Substitutions in a nanobody designed against a Bacteroidota nicotinic acid mononucleotide adenyltransferase

Target sequence: MKTMINLVVVGFLMAFGAQAQSTSVYEKVGDQIKVTRYFENSDQVKEVGFFKDGKSHGQWTEYSASGEIRVEATYVEGKKEGAWFVWSDDRKTLHEVNYQANSIANHREWSLAQENLRVEK

Starting nanobody, numbered sequentially like the target: QVQLQESGGGLVQAGGSLRLSCAASGRTSSDFVMGWFRQAPGKEREFVAAVDWDGGSTYNADSVKGRFTISRDNAKNTVSLQMNSLKPEDTAVYYCAADWAPLIGLGDYSYWGQGTQVTVSS

The predicted pose of the binder on its target:
């Protein structure tokens, strides 16, 4: 039934146009739907991603209000997959979260000043 | 291994208030997005509210906007949901959820609590 939520969002907006035009823009790109979401009352992009067959798919990127990349992510068939890179709020730490179908397989932490691989306990 | 434990549920009269709390333990992070979902009997789980990783950006479902307020205390690894002007339609099991970067309202969070019952009588 998670497909129901995705179908309502994608199907409704595609059928009636962009009712959330102030915060979200949808665009057909091949067999996928690209979404661009903005911070409220702002031209700053908050996230960009894709849907395929009504499910999150492909590359998803989230930005901070100041325009820095916060999250670089991948979905496959609506589930979090692969290596995700997530910046801490102070941007001193980069989290690498490895997903397998929404489950966290492992997590690594990279310090901005470090050149060597570190495994966070 | 992050564990989430909800508390604060119970029976309340319509128009009343409750405050839910969710304590996170284990390998927690202040960089999580944390939120609340709810599921009424016979219905699908639905989004209620979330607070972003910066502790300042919040999101509310339209059905609770203006009545529910989410807040987060990173020092205590807790997130709270203040529920005011409660209606019988708010009756549900409320779940705390956390993840690094979920699609806020989609329910693709990795960590979930066990749930706390909220019952609003007329």
């Amino acid at each position: 039934m998670k497909t129901m939520i995705n179908l309502v969002v994608v199907g409704f907006l595609m059928a009636f146009g962009a009712q959330a035009q102030s915060t979200s823009v949808y665009e057909k790109v091949g067999d996928q739907i690209k979404v661009t979401r903005y911070f409220e009352n702002s031209d700053q992009v908050k996230e960009v991603g894709f849907f395929k067959d009504g499910k999150s798919h492909g590359q998803w990127t989230e930005y901070s209000a100041s325009g820095e990349i916060r999250v670089e992510a991948t979905y496959v068939e609506g589930k979090k997959e692969g290596a995700w890179f997530v910046w801490s709020d102070d941007r001193k730490t980069l989290h690498e979260v490895n997903y397998q179908a929404n489950s966290i397989a492992n997590h690594r932490e990279w310090s901005l000043a470090q050149e060597n691989l570190r495994v966070e306990k | 291994q992050v564990q989430l434990q909800e508390s604060g549920g119970g029976l309340v009269q319509a128009g009343g208030s409750l405050r839910l709390s969710c304590a996170a333990s284990g390998r927690t992070s202040s960089d999580f997005v944390m939120g609340w979902f709810r599921q009424a009997p016979g219905k699908e789980r639905e989004f209620v509210a979330a607070v972003d990783w910066d502790g300042g950006s919040t999101y509310n479902a339209d059905s609770v906007k203006g009545r529910f307020t989410i807040s987060r205390d990173n020092a205590k690894n807790t997130v709270s949901l203040q529920m005011n002007s409660l209606k019988p339609e708010d009756t549900a099991v409320y779940y705390c959820a956390a993840d690094w970067a979920p699609l806020i309202g989609l329910g693709d969070y990795s960590y979930w609590g066990q749930g706390t019952q909220v019952t609003v009588s007329s």

All structures and substitution effects described here were derived from computational predictions, and none was measured.

The first candidate, W53D with W100S, was disfavored by the calculation. In the starting nanobody, Trp53 in CDR2 lay against target Arg70 and Asp89, and Trp100 in CDR3 covered target His95, Val97 and His107. The candidate could not be placed reliably on the target, possibly because small polar side chains could not replace those broad aromatic surfaces.

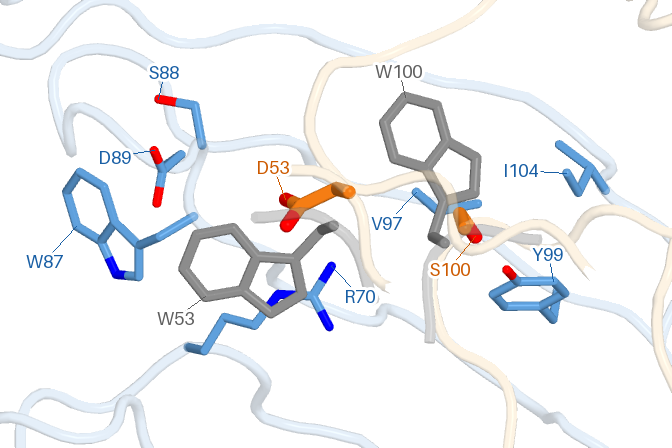
W53D and W100S near target Arg70, Asp89 and Val97, with old side chains in gray, new ones in orange and target residues in blue. Only one of the repeated predictions is pictured each time, with dashes for its possible hydrogen bonds; the discussion ignores those that don't recur across predictions.

S29N with Y111F made no appreciable difference and was not retained. Ser29 in CDR1 had only grazed target His95, and Asn29 found no regular partner. In CDR3, Phe111 rested on target Ile104 as Tyr111 had, suggesting that this contact did not need the hydroxyl group.

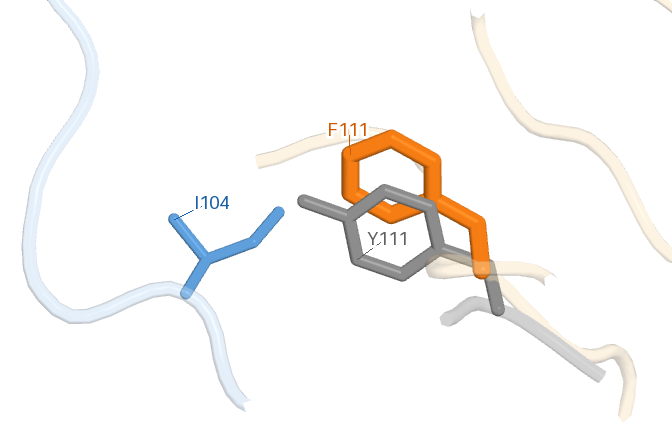
Y111F beside target Ile104.

The calculation disfavored W100Y with A101Y, which yielded no dependable model of the complex. Binder Ala101 had fitted against Val71 and Trp84 on the target's strands, where a tyrosine may have been too large. Shrinking the neighboring Trp100 ring could also have contributed.

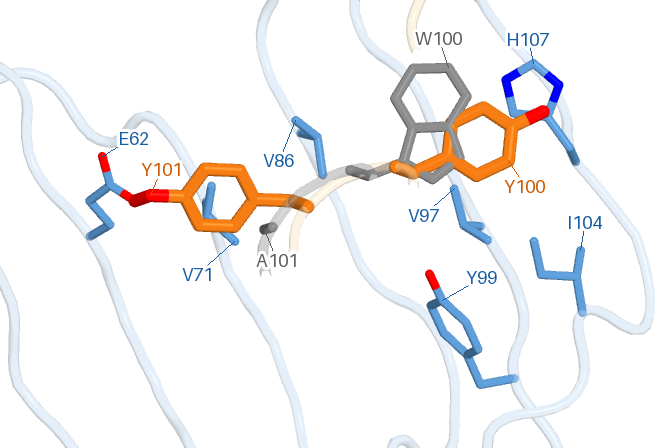
W100Y and A101Y near target Val71, Val86, Val97 and His107.

D52E with D108S was also disfavored. Binder Asp52 had formed a salt bridge with target Arg70, close to the like-charged Glu62, and binder Asp108 had a backbone hydrogen bond with target Lys80. The candidate's placement was too uncertain to show whether lengthening one acid or removing the other mattered more.

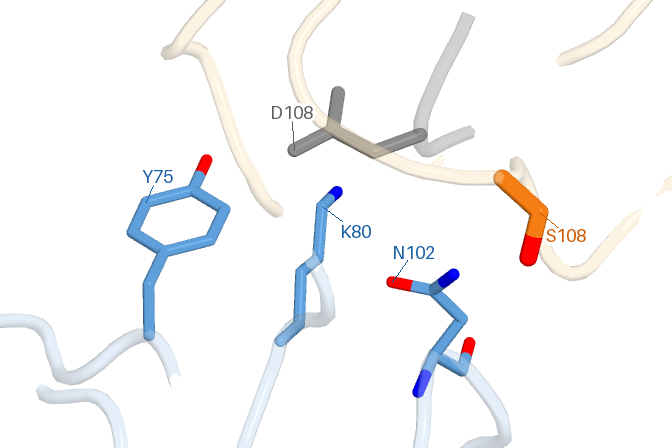
D108S near target Tyr75, Lys80 and Asn102.

S57E with L103F was favored by the calculation and became the best design so far. Leu103 in CDR3 had touched target Trp60 and Tyr75, and Phe103 extended this contact to Glu47, Thr61, Glu62, Val71, Ala73 and Trp84, consistent with a flat ring filling a largely hydrophobic patch. In CDR2, Glu57 reached target Phe39, whereas Ser57 had lacked a stable contact. Binder Leu106 also settled against target Trp60 and Tyr75. The two substitutions' contributions could not be separated.

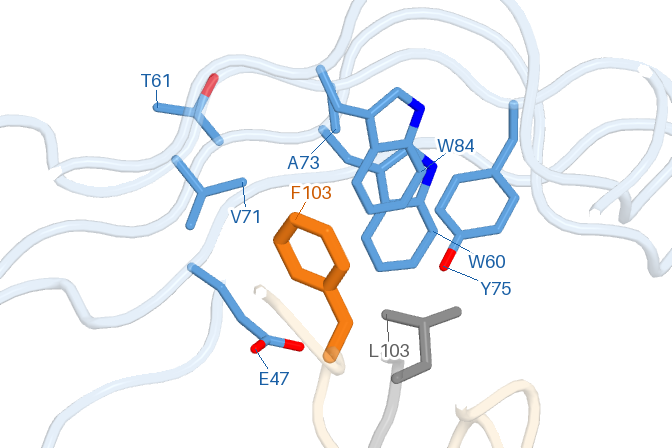
L103F among target Trp60, Val71, Ala73, Tyr75 and Trp84.

Adding D31Y and D54R to this design was disfavored. Asp31 in CDR1 had touched target Ser88 and hydrogen-bonded to His95, and Tyr31 kept neither contact. Arg54 in CDR2 replaced an acid near target Asp89 and gained a salt bridge with Glu62, but brought its positive charge close to Arg70. The nanobody shifted, and its Trp53 lost contact with target Arg70 and Asp89. These losses may have outweighed the new ion pair.

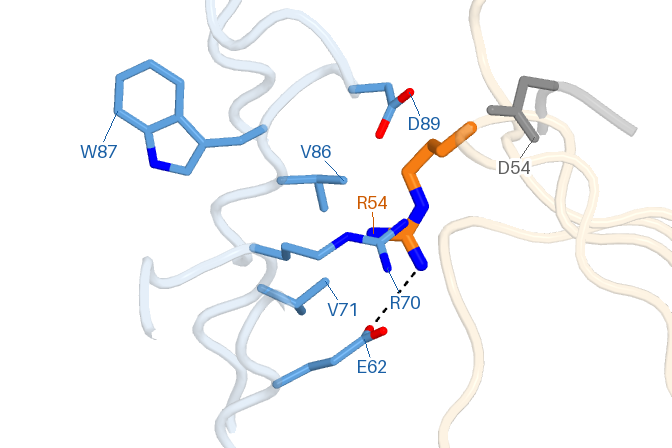
D54R near target Glu62, Arg70 and Asp89, with the earlier binder superposed on the new pose.

F103G with I104S was disfavored relative to the best design so far. Gly103 retained only a glancing contact with target Tyr75. Binder Ile104 had lain against target Arg37, Lys46 and Glu47, with backbone hydrogen bonds to Arg37 and Glu47, whereas Ser104 held no lasting contact. The nanobody moved, and stripping two hydrophobic side chains from CDR3 plausibly left the patch around target Trp60 poorly covered.

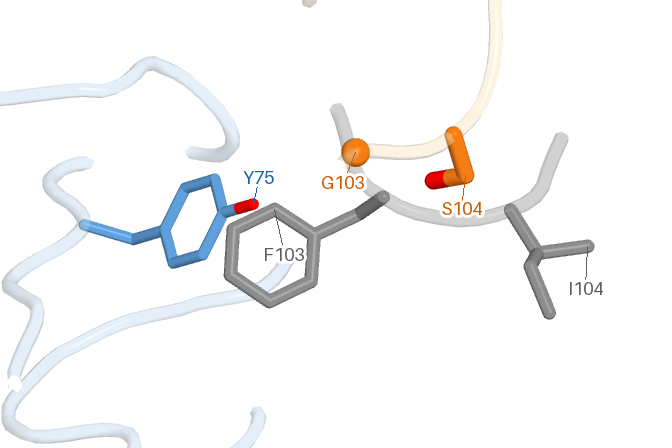
F103G and I104S near target Tyr75, with the earlier binder superposed on the new pose.

The calculation disfavored S29D combined with the reversion E57S. Ser57 gave up the glutamate's contact with target Phe39, Asp29 had no consistent partner, and binder Asp31 no longer rested on target His95. This was compatible with a useful role for Glu57, although the new charge in CDR1 could equally have been responsible.

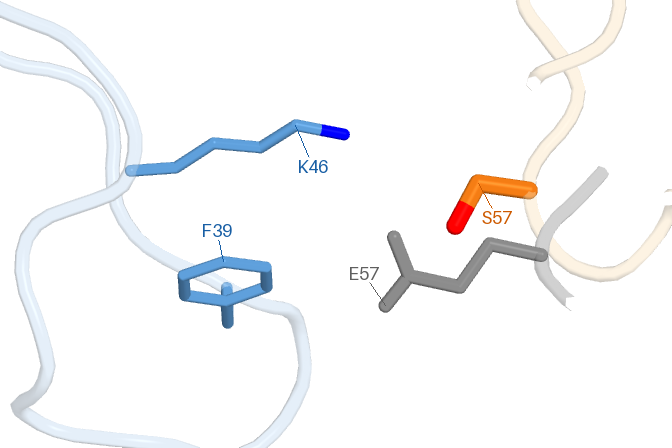
E57S near target Phe39 and Lys46.

G105D alone was essentially neutral and was not kept. Gly105 in CDR3 had made no persistent contact, and Asp105 only brushed target Arg37, without forming a salt bridge. The binding position shifted, and binder Asp108 lost its backbone hydrogen bond with target Lys80, at no evident net cost.

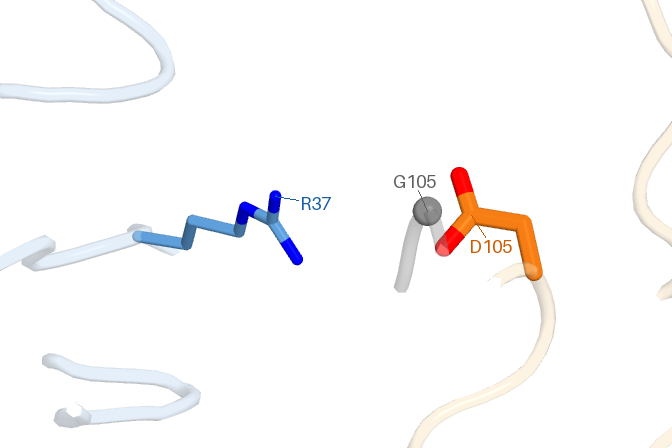
G105D beside target Arg37.

L106V was disfavored by the calculation. Valine preserved the leucine's contacts with target Trp60 and Tyr75 and added Ser56, but the nanobody shifted and its Asp108 lost a hydrogen bond to target Tyr75 and packing against Tyr75 and Lys80. The shorter, beta-branched side chain may have altered how CDR3 lay on the target.

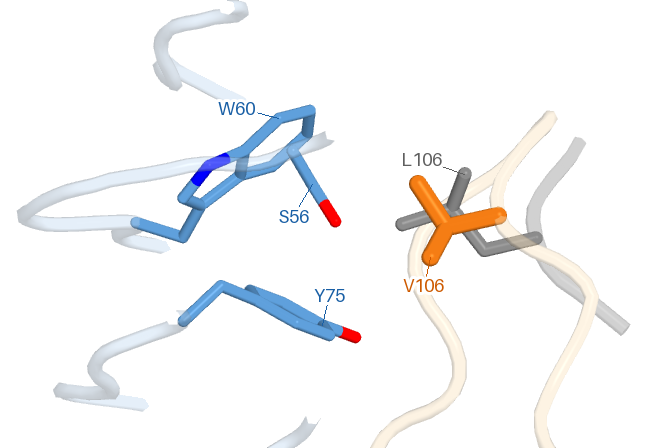
L106V near target Ser56, Trp60 and Tyr75.

A101F was disfavored as well, and no reliable binding position emerged. The methyl group of binder Ala101 had nestled against target Val71, Trp84 and Val86. Together with the earlier tyrosine candidate, this single substitution suggested that the site, although hydrophobic, had no room for an aromatic ring.

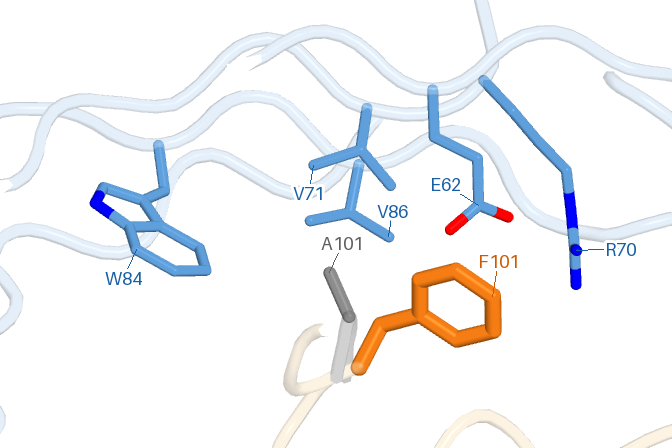
A101F near target Val71, Trp84 and Val86.

The calculation favored I104G with G105D, and both were carried forward. Neither new residue maintained a target contact, so the interactions of binder Ile104 with target Arg37, Lys46 and Glu47 disappeared. As the nanobody repositioned, its Leu106 left target Trp60 and Tyr75, while its Trp100 gained contact with target Val86. Because G105D alone had been neutral, Gly104 was implicated, by itself or together with Asp105. The contacts did not readily explain the gain, though glycine may have let the loop adopt a less strained conformation.

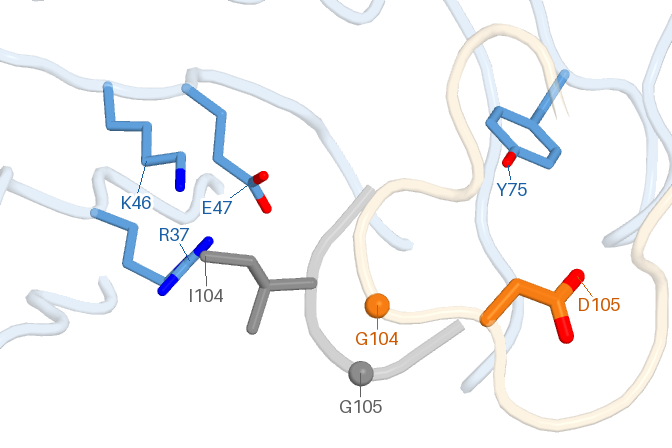
I104G and G105D near target Arg37, Lys46, Glu47 and Tyr75.

V33T was favored in turn and joined the best design so far. Val33 in CDR1 had made only marginal contact with target Arg70, and the similarly shaped but more polar Thr33 made no sustained contact. Binder Asp54 was no longer close to the like-charged target Asp89, but binder Asp31 lost contact with target Ser88, and the reason for the improvement remained unclear.

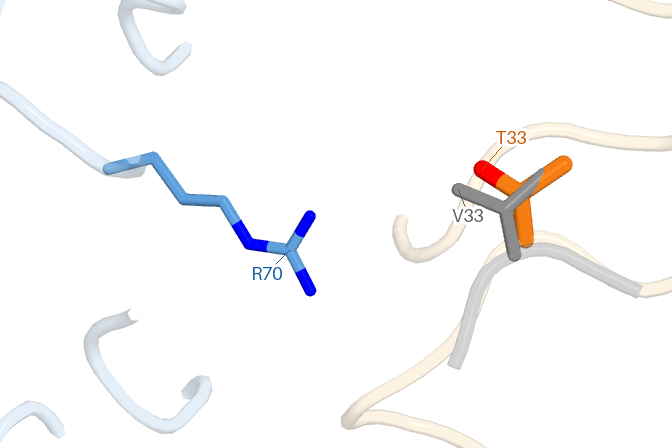
V33T near target Arg70.

F103Y with D108I was strongly disfavored. Binder Tyr103 merely skimmed target Glu47, Tyr75 and Lys80, losing the phenylalanine's extensive packing. Ile108 touched target Lys80 and Asn102 but lacked the hydrogen bond that Asp108 had by then formed with Asn102. The nanobody shifted, breaking the salt bridge from its Arg27 to target Glu109. The added hydroxyl may have been hard to bury at position 103, although its effect was not isolated.

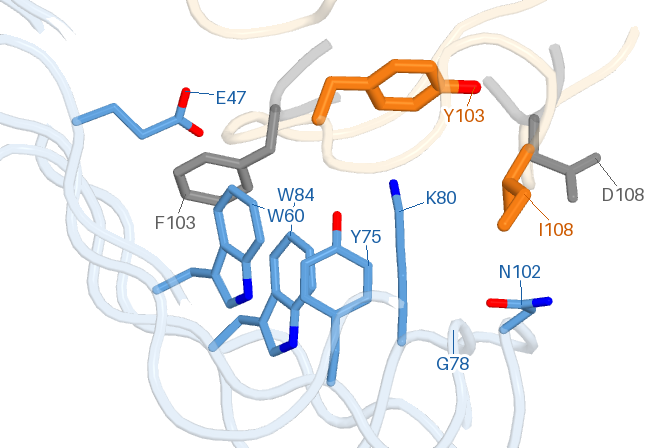
F103Y and D108I near target Glu47, Trp60, Tyr75, Lys80 and Asn102.

The calculation strongly disfavored Y111R, for which the complex could not be modelled with confidence. Binder Tyr111 had rested on target Ile104. Since phenylalanine had been tolerated here, the position probably needed a ring against that nonpolar side chain, a role poorly served by a flexible, charged arginine.

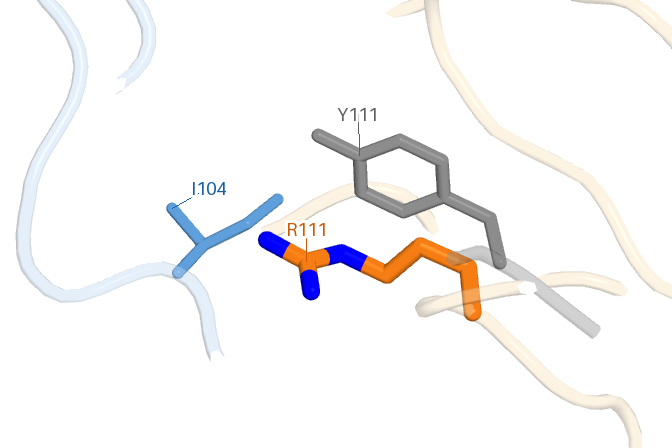
Y111R beside target Ile104.

Y59R with P102V was disfavored. Tyr59 in CDR2 had hydrogen-bonded to target Lys46, whereas Arg59, carrying the same charge as that lysine, found no stable partner. In CDR3, Pro102 had lightly touched target Tyr75 and Lys80, and Val102 grazed only Lys80. Either the lost hydrogen bond or the loss of proline's rigidity could have accounted for the result.

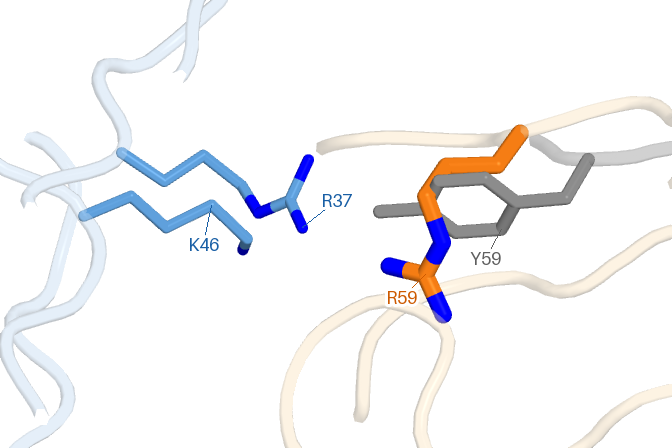
Y59R near target Arg37 and Lys46.

F32Q with D52Y was likewise disfavored. Binder Asp52, by now in a salt bridge with target Lys46, became a tyrosine that scarcely reached target Glu62 and Arg70. Gln32 in CDR1 lost the phenylalanine's slight contact with Arg70. The nanobody moved, and hydrogen bonds from its Asp31, Trp53 and Glu57 were lost, suggesting disruption well beyond the missing ion pair.

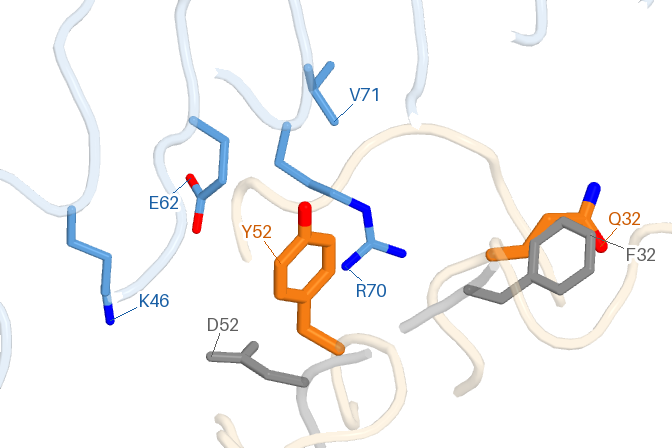
F32Q and D52Y near target Lys46, Glu62 and Arg70.

The calculation disfavored W100P with F103L. Binder Trp100 had covered target Val86, His95, Val97 and His107 and made a backbone hydrogen bond with Arg70, whereas Pro100 touched only Trp84. Leu103 held none of the phenylalanine's contacts, and in the shifted complex binder Glu57 and Tyr59 both parted from target Lys46. Removing both rings probably left CDR3 poorly anchored.

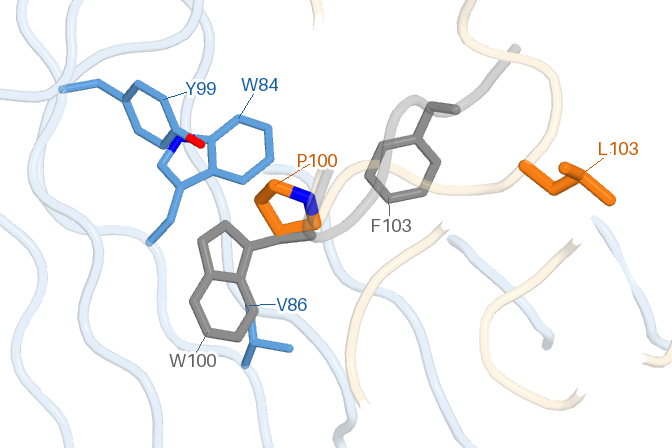
W100P and F103L near target Trp84, Val86 and Tyr99, with the earlier binder superposed on the new pose.

The best design overall carried V33T, S57E, L103F, I104G and G105D. It was strongly favored over the starting nanobody, and its interface was predicted with confidence.

Final sequence: QVQLQESGGGLVQAGGSLRLSCAASGRTSSDFTMGWFRQAPGKEREFVAAVDWDGGETYNADSVKGRFTISRDNAKNTVSLQMNSLKPEDTAVYYCAADWAPFGDLGDYSYWGQGTQVTVSS

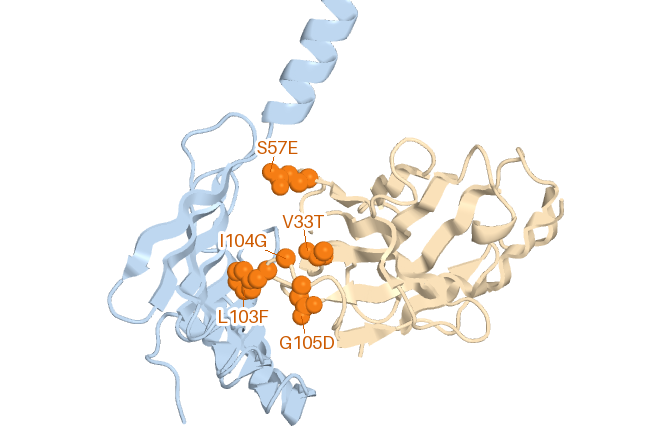
The final complex, with the target in pale blue, the nanobody in pale orange and the substituted side chains as orange spheres.

Taken together, the predictions favored a CDR3 that laid aromatic rings on the target's strands: Trp100 over target Val86, His95, Val97 and His107, Phe103 in the patch lined by target Trp60, Tyr75 and Trp84, and tyrosine or phenylalanine at 111 against target Ile104. They also favored a small Ala101, a glycine at binder position 104 alongside Asp105, and threonine at 33. Around this core, the favored design paired binder Asp52, Glu57 and Tyr59 with target Lys46, Trp53 with target Glu62 and Arg70, Asp31 with target His95, Asp99 with target Lys80, Asp108 with target Asn102, and Arg27 with target Glu109.

The clearest features to avoid were a bulky ring at binder position 101, arginine at 111 and, in the background tested, valine at 106. Candidates that replaced Trp100 or Phe103, or disturbed the polar contacts of CDR1 and CDR2, were also disfavored, although those substitutions were only examined in pairs.